# Fitting a nanobody to the strands of YabP

The nanobody studied here covers a patch of β-strands and neighbouring loops on the sporulation protein YabP from Bacillales. Hydrophobic side chains lie among polar and acidic ones on this surface.

Target sequence: MVEPNKAKHQELHLLNRKLLDITGVLNVESFDSEEFLLQTELGAMTIRGHNLHIKNLNLEQGLVSIEGTVNSLSYLDPGSNSSSKGLLGKLFR

Starting nanobody: QVQLVESGGGSVQAGGSLRLSCAASGNLSNLDAMGWFRQGPGKEREGVASILISYDLTYYTDSVKGRFTISQDNAKNTIYLQMNSLKPEDTAMYFCAGVVRPGSFSLRPRHYDYWGRGTQVTVSS

A model of the two together, with the target as the first chain:
């Protein structure tokens, strides 16, 4: 039985480009020190930067805290193009 | 320095189940993540499931979600892959892998430092 999502609600709090708190996270697909790929209630999200690491993780509450130097945050739109499969596959080569 | 030994492979009819084990030994103090990979005939090695040991965080490739479960027994330094509802396309050599570089977690083979020799899984129709 699949429970309904509590709310289509996501907040991003970025303090000093160094500490990023994210809500609405469903899973962490992959990460290294320069990139995180998250599955969220509002779509897949990539976070890029340097010296990135998990500070806190609580997927039962949908919470992820990432520490490091944050350069960008992007949602990935799987329905926007036919070439996105190739691009998404290359993000984690 | 890290050795990984898979077991539990074999032949099974479609719809059947198998459980793979991967025992880790050696210097495990920096072993951060482990995963299961597979290589079918004429195909490149692909990630199946991964686990980040300290958080018990798991991730699965889409084709096995709901059918396969990765788990760990930290007391035995062992991970498992419970494979249910097996299909002929799951036929492959299955490899256990580990990474000792903290802060990496993926289904990408090149992110992993250590590899087992593999165990064959064959699913007949």
């Amino acid at each position: 039985m699949v429970e309904p999502n509590k709310a289509k609600h996501q907040e991003l709090h970025l303090l000093n480009r160094k500490l990023l708190d994210i809500t609405g996270v469903l899973n962490v697909e992959s990460f290294d020190s320069e990139e995180f790929l998250l599955q969220t209630e509002l779509g897949a999200m990539t976070i890029r930067g340097h010296n990135l690491h998990i500070k806190n993780l609580n997927l039962e509450q949908g919470l992820v805290s990432i520490e490091g130097t944050v350069n960008s945050l992007s949602y990935l739109d799987p329905g926007s193009n036919s070439s996105s499969k190739g691009l998404l596959g290359k993000l984690f080569r | 320095q890290v050795q990984l030994v898979e077991s539990g492979g074999g032949s099974v009819q479609a719809g059947g189940s198998l459980r793979l084990s991967c025992a880790a030994s050696g210097n495990l103090s920096n072993l951060d993540a482990m995963g299961w990979f597979r290589q079918g005939p004429g195909k490149e090695r692909e990630g199946v499931a991964s686990i980040l040991i300290s958080y018990d965080l798991t991730y699965y490739t889409d084709s096995v979600k709901g059918r396969f479960t990765i788990s760990q027994d930290n007391a035995k330094n062992t991970i498992y892959l419970q494979m249910n509802s097996l299909k002929p396309e799951d036929t492959a050599m299955y490899f256990c892998a580990g990474v000792v570089r903290p802060g990496s977690f993926s289904l990408r083979p090149r992110h992993y430092d250590y590899w087992g020799r593999g165990t064959q899984v064959t699913v007949s129709s």

Every complex is a prediction, and every effect on binding is computed from the modelled interface rather than measured. Numbering is sequential along each chain and follows no antibody scheme.

At the start, the binder's CDR2 loop sets L52 against target F31, Y55 against target I54 and L57, and its own L57 against target V28 and L57. Binder Y59 hydrogen-bonds to target E29. In CDR3, F105 rests on target F31 and pairs with its backbone, while R110 reaches target F92 and R93.

## 1. L57F and S104D

What do L57F in CDR2 and S104D in CDR3 do to the starting design?

Predicted binding is far weaker. Binder L57 originally fits against target V28 and L57, and S104 grazes target F31 and D32. A rigid ring may fit poorly, or aspartate may repel D32, but no reliable pose emerges to support either idea. The start remains the running best.

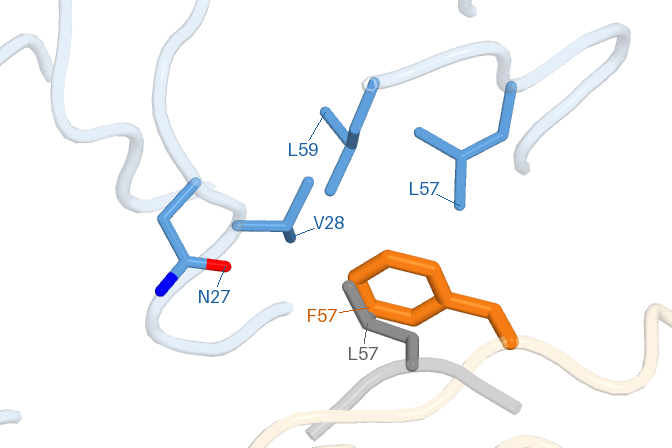
L57F near target V28, L57 and L59, with the old side chain gray, the new one orange and target residues blue. The close-ups each come from a single predicted structure, whose polar contacts are dashed; only those that persist from model to model count as bonds in the text.

## 2. Y55F and L57Y

How does CDR2 fare with Y55F and L57Y?

This design outperforms the start in silico and becomes the running best. F55 keeps the contacts with target I54 and L57 and adds N56. Y57 still lies against target V28 and L57, extends to L59, and hydrogen-bonds to N27 and the V28 backbone.

Tyrosine plausibly suits this spot because its ring covers hydrophobic side chains while its hydroxyl can reach polar groups, though both replacements may contribute. The gain comes even though target E29 loses its hydrogen bond with binder Y59 and its contact with F105.

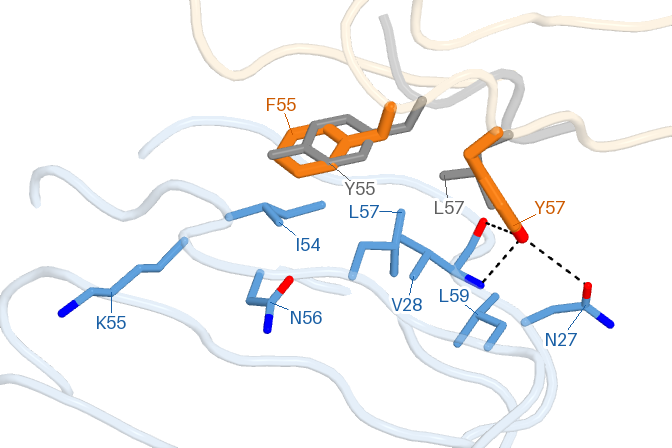
Y55F and L57Y beside target N27, V28, I54, N56, L57 and L59.

## 3. S104R and H111I

What follows from S104R and H111I in CDR3?

The design is expected to be a stronger binder, and both replacements are carried forward. Like serine, R104 only brushes target F31 and D32. I111 gives up histidine's faint contact with D32, and binder R110 gains packing against target R93. A positive charge near acidic D32 could help, but the contacts offer no clear explanation.

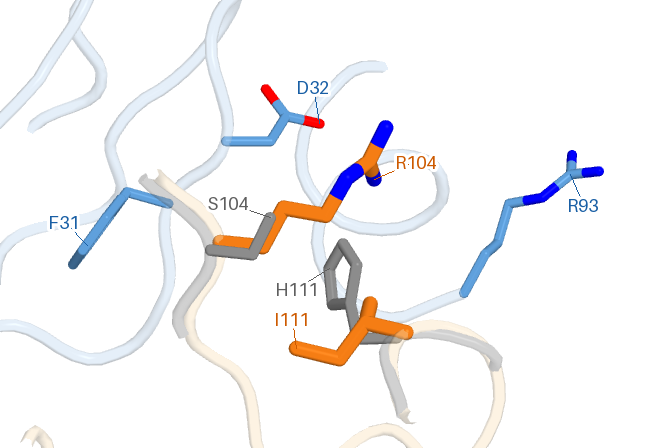
S104R and H111I near target F31, D32 and R93, with the old binder laid onto the new pose.

## 4. Y57M and G103R

Does combining Y57M in CDR2 with G103R in CDR3 help or hurt?

It underperforms heavily in silico, and the binder cannot be placed with confidence. Methionine lacks the ring and hydroxyl that Y57 presents to target N27 and V28. Arginine adds bulk where glycine skims target F31, D32 and S33. Either change could be responsible.

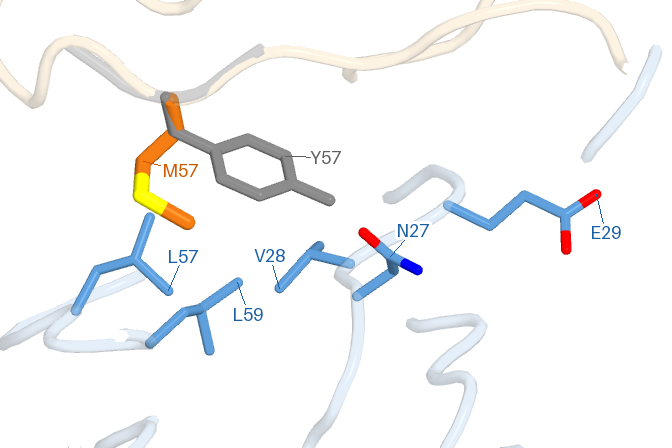
Y57M laid onto the earlier design's pose, near target N27, V28, L57 and L59.

## 5. R104D and F105L

What happens when neighbouring CDR3 residues take R104D and F105L?

Predicted binding is much weaker than for the running best, with no dependable pose. Aspartate reverses the charge beside target D32, and leucine removes the aromatic ring resting on target F31. Design 1 also has D104, which makes charge repulsion plausible, although neither design isolates it.

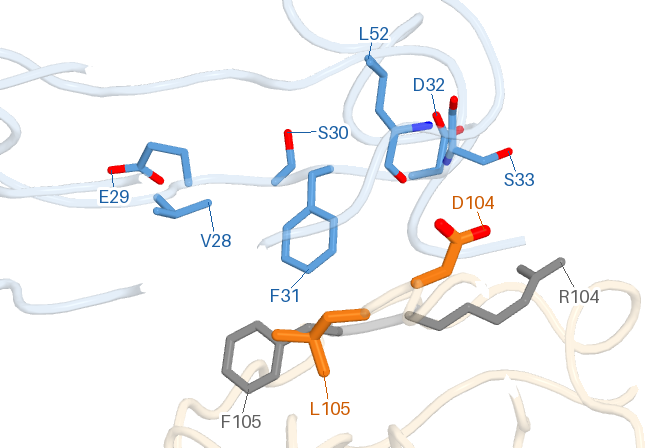
R104D and F105L beside target S30, F31, D32 and S33.

## 6. F55L and Y57N

How does the interface respond to F55L and Y57N in CDR2?

A far weaker binder is expected, and its position on the target is uncertain. In the running best, the two rings together cover target V28, I54, N56, L57 and L59. The smaller side chains probably cover less, and asparagine may be too short to reproduce tyrosine's hydrogen bonds.

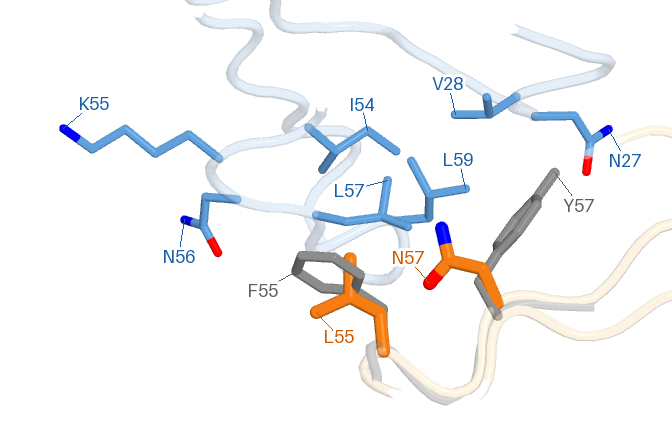
F55L and Y57N laid onto the earlier design's pose, near target N27, V28, I54 and L57.

## 7. Y59H and S106P

What is the effect of Y59H in CDR2 together with S106P in CDR3?

The design underperforms in silico by a wide margin. Beforehand, binder Y59 leans on target N27 and E29, and S106 lightly meets E29 and S30. Histidine offers a smaller ring, while proline may distort the backbone next to binder F105. Without a trustworthy pose, both explanations remain tentative.

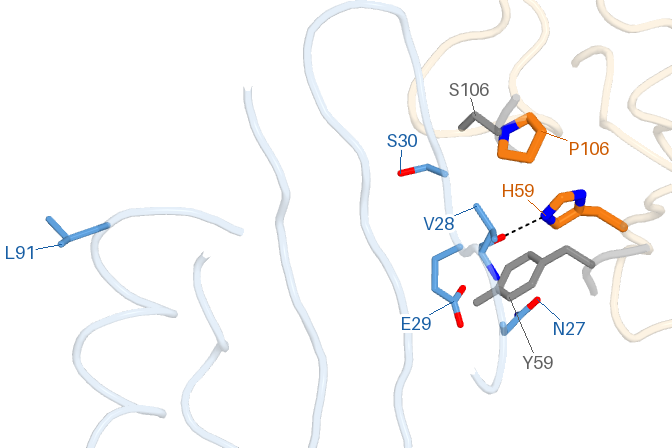
Y59H and S106P near target N27, E29, S30 and L91.

## 8. F55N and G103D

Where do F55N in CDR2 and G103D in CDR3 leave the design?

Its predicted binding is weaker, so the running best stands. F55 lies against target I54, N56 and L57, whereas N55 scarcely reaches L57. Meanwhile, D103 forms a backbone-to-backbone hydrogen bond with target S33, which glycine only grazes. The lost hydrophobic cover appears to outweigh the new bond.

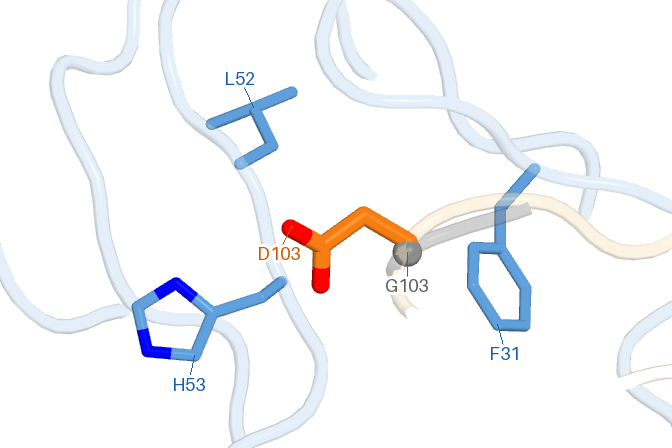
G103D near target F31, L52 and H53.

## 9. L52F and F105S

What if L52F adds a ring to CDR2 while F105S removes one from CDR3?

The result is expected to be a much weaker binder, and no convincing complex is found. Both original residues contact target F31. Serine offers little hydrophobic surface, and a ring at binder position 52 apparently cannot compensate, or may itself crowd the site.

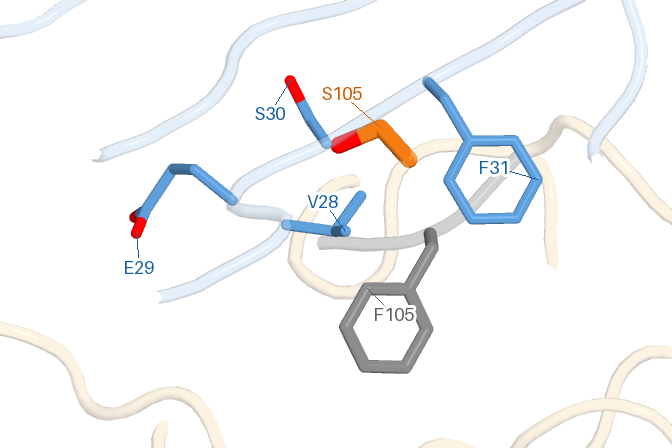
F105S beside target V28, E29, S30 and F31.

## 10. S106T and R108Q

How do S106T and R108Q in CDR3 compare with the running best?

They greatly underperform it in silico. T106 settles against target L91, where serine brushes E29 and S30, and binder R104 gains contact with target D32. However, R108's packing against target F92 gives way to a glancing contact between Q108 and L91. Losing a long, positive side chain beside an aromatic ring may be costly, though threonine could also disturb the loop.

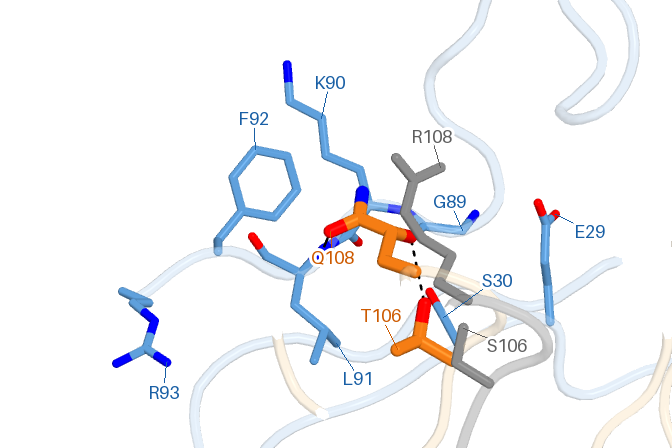
S106T and R108Q near target E29, S30, L91 and F92.

## 11. F105L and S106T

What comes of pairing F105L with S106T in CDR3?

Predicted binding is far weaker, and the pose is unresolved. Leucine may match target F31 less well than a flat ring does, and threonine adds a branch near target E29 and S30. Each replacement has already appeared in a poorly rated design, but never alone, so their effects cannot be separated.

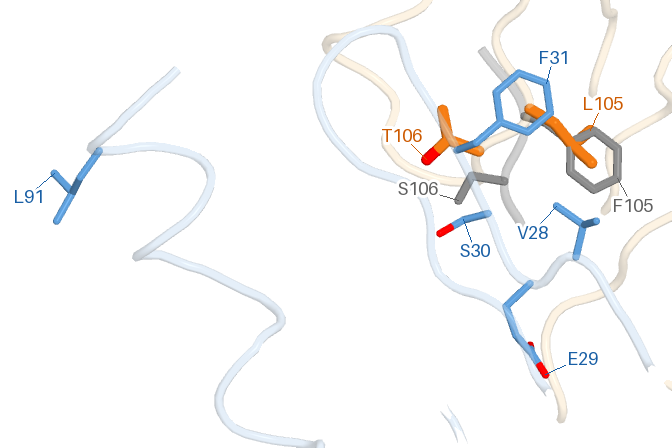
F105L and S106T beside target E29, S30, F31 and L91.

## 12. V99T and G103D

How does CDR3 fare with V99T and G103D?

This design outperforms the running best in silico and takes its place. Neither valine nor threonine at position 99 makes lasting contact with the target. D103 again forms the backbone hydrogen bond to target S33, and binder R104 now rests against target D32.

Because the bond uses the backbone, aspartate may act by shaping a loop that glycine leaves flexible, and T99 could also help indirectly. The result points to F55N as the likely liability in design 8.

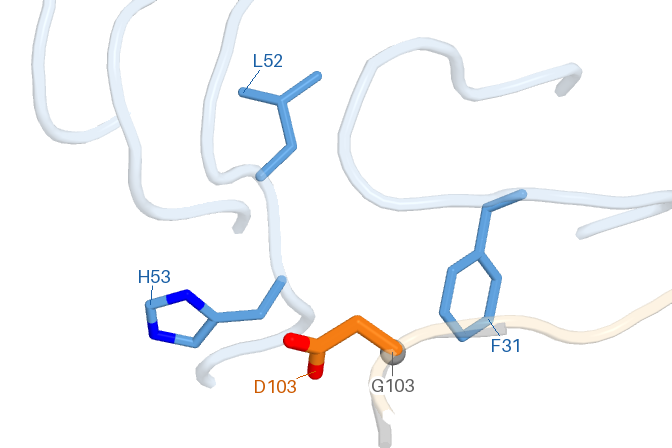
G103D with target F31, L52 and H53.

## 13. D103L and F105G

What do D103L and F105G do to this stretch of CDR3?

The design is expected to be a far weaker binder, with no reliable placement. The original residues bond to the backbones of target S33 and F31. Their replacements could do so in principle, but glycine removes the ring against F31 and may loosen the loop, while leucine puts a hydrophobic group in place of a charge.

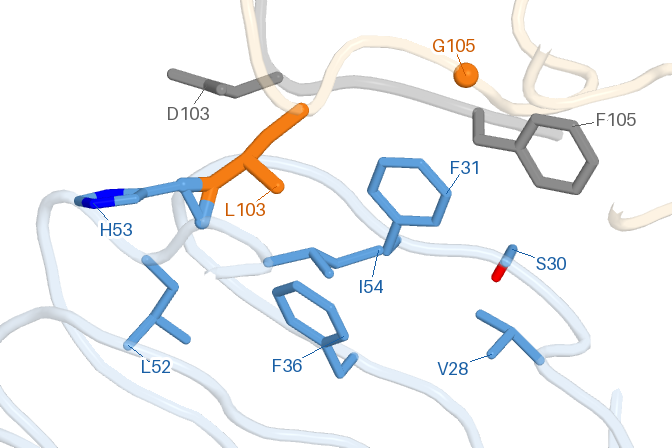
D103L and F105G near target F31, F36, L52 and H53.

## 14. V100K and P109V

Which way do V100K and P109V in CDR3 move the prediction?

Predicted binding is weaker, and neither is kept. These positions have no persistent target contact before or after, so contacts do not explain the loss. Adding a charge or removing proline's constraint might alter the loop's shape.

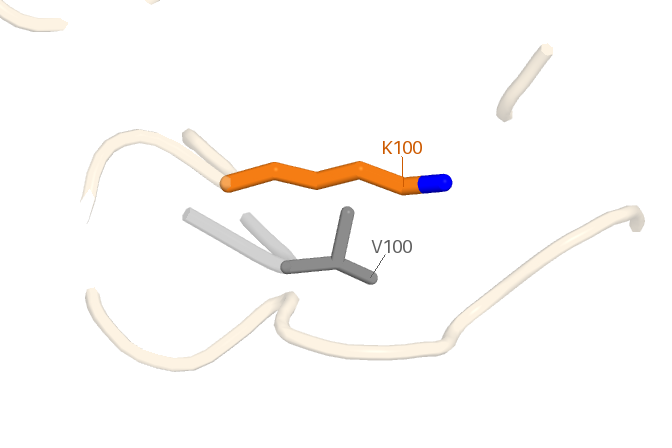
V100K, with no target residue close enough to be drawn.

## 15. S54K and R101D

What results from changing charges with S54K in CDR2 and R101D in CDR3?

The design underperforms the running best in silico. Neither position steadily touches the target in either form. Elsewhere, binder Y59 loses a hydrogen bond that it makes to target Q39 in the running best, suggesting an indirect shift at the interface.

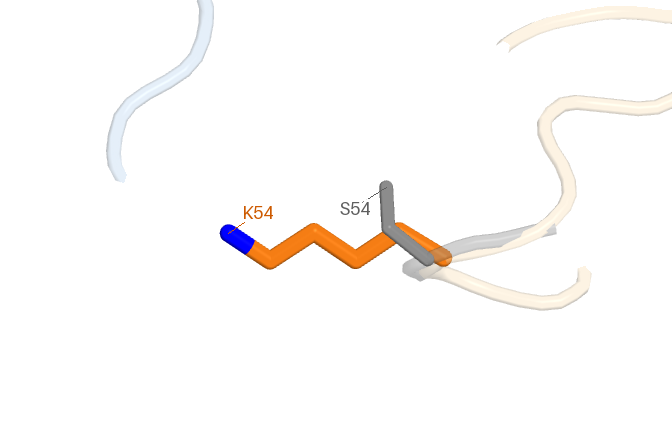
S54K, with no target residue near enough to be shown.

## 16. Y57L and F105I

How do the aliphatic replacements Y57L in CDR2 and F105I in CDR3 perform?

A much weaker binder is expected, and its pose is uncertain. Leucine lacks tyrosine's hydroxyl for bonding near target N27 and V28, and isoleucine presents a branched side chain to target F31. The starting design accommodates leucine at 57, which casts suspicion on F105I without isolating it.

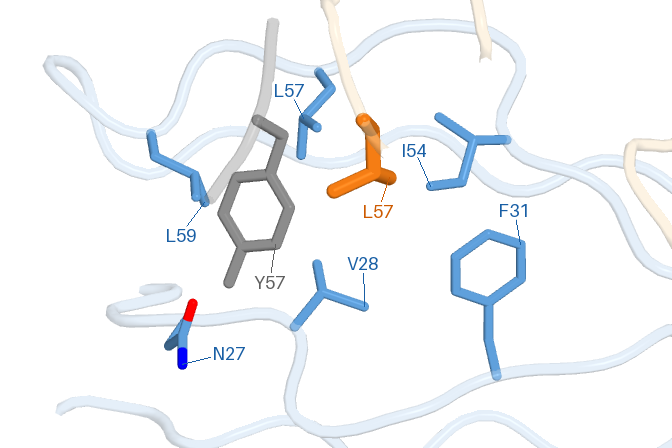
Y57L beside target N27, V28, L57 and L59.

## What this target wants

Design 12 is the best overall, carrying Y55F, L57Y, V99T, G103D, S104R and H111I. Its predicted binding is far stronger than that of the start, and its interface is modelled with confidence.

Final sequence: QVQLVESGGGSVQAGGSLRLSCAASGNLSNLDAMGWFRQGPGKEREGVASILISFDYTYYTDSVKGRFTISQDNAKNTIYLQMNSLKPEDTAMYFCAGTVRPDRFSLRPRIYDYWGRGTQVTVSS

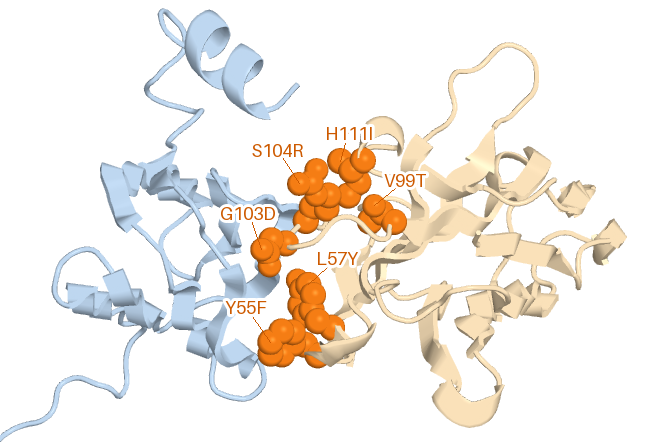
The whole final complex, with the target pale blue, the binder pale orange and side chains that differ from the start as orange spheres.

In CDR2, the predictions favor aromatic cover: phenylalanine at 55 over target I54 and L57, and tyrosine at 57 over V28, L57 and L59, with hydrogen bonds to N27 and the V28 backbone. Binder L52 adds hydrophobic contact with target F31, while Y59 lies against target N27 and E29 and bonds to Q39.

In CDR3, they favor phenylalanine at 105 against target F31, aspartate at 103 with its backbone bonded to S33, and arginine at 104 beside acidic D32. Binder R110 ends up near target R93, a like-charge pairing whose effect is untested.

The predictions disfavor designs that shrink the rings at binder positions 55, 57, 59 or 105, put an acid at 104, or replace S106 or R108. Even loop positions without target contacts can matter. Since replacements come in pairs throughout, each preference at a single position remains an inference.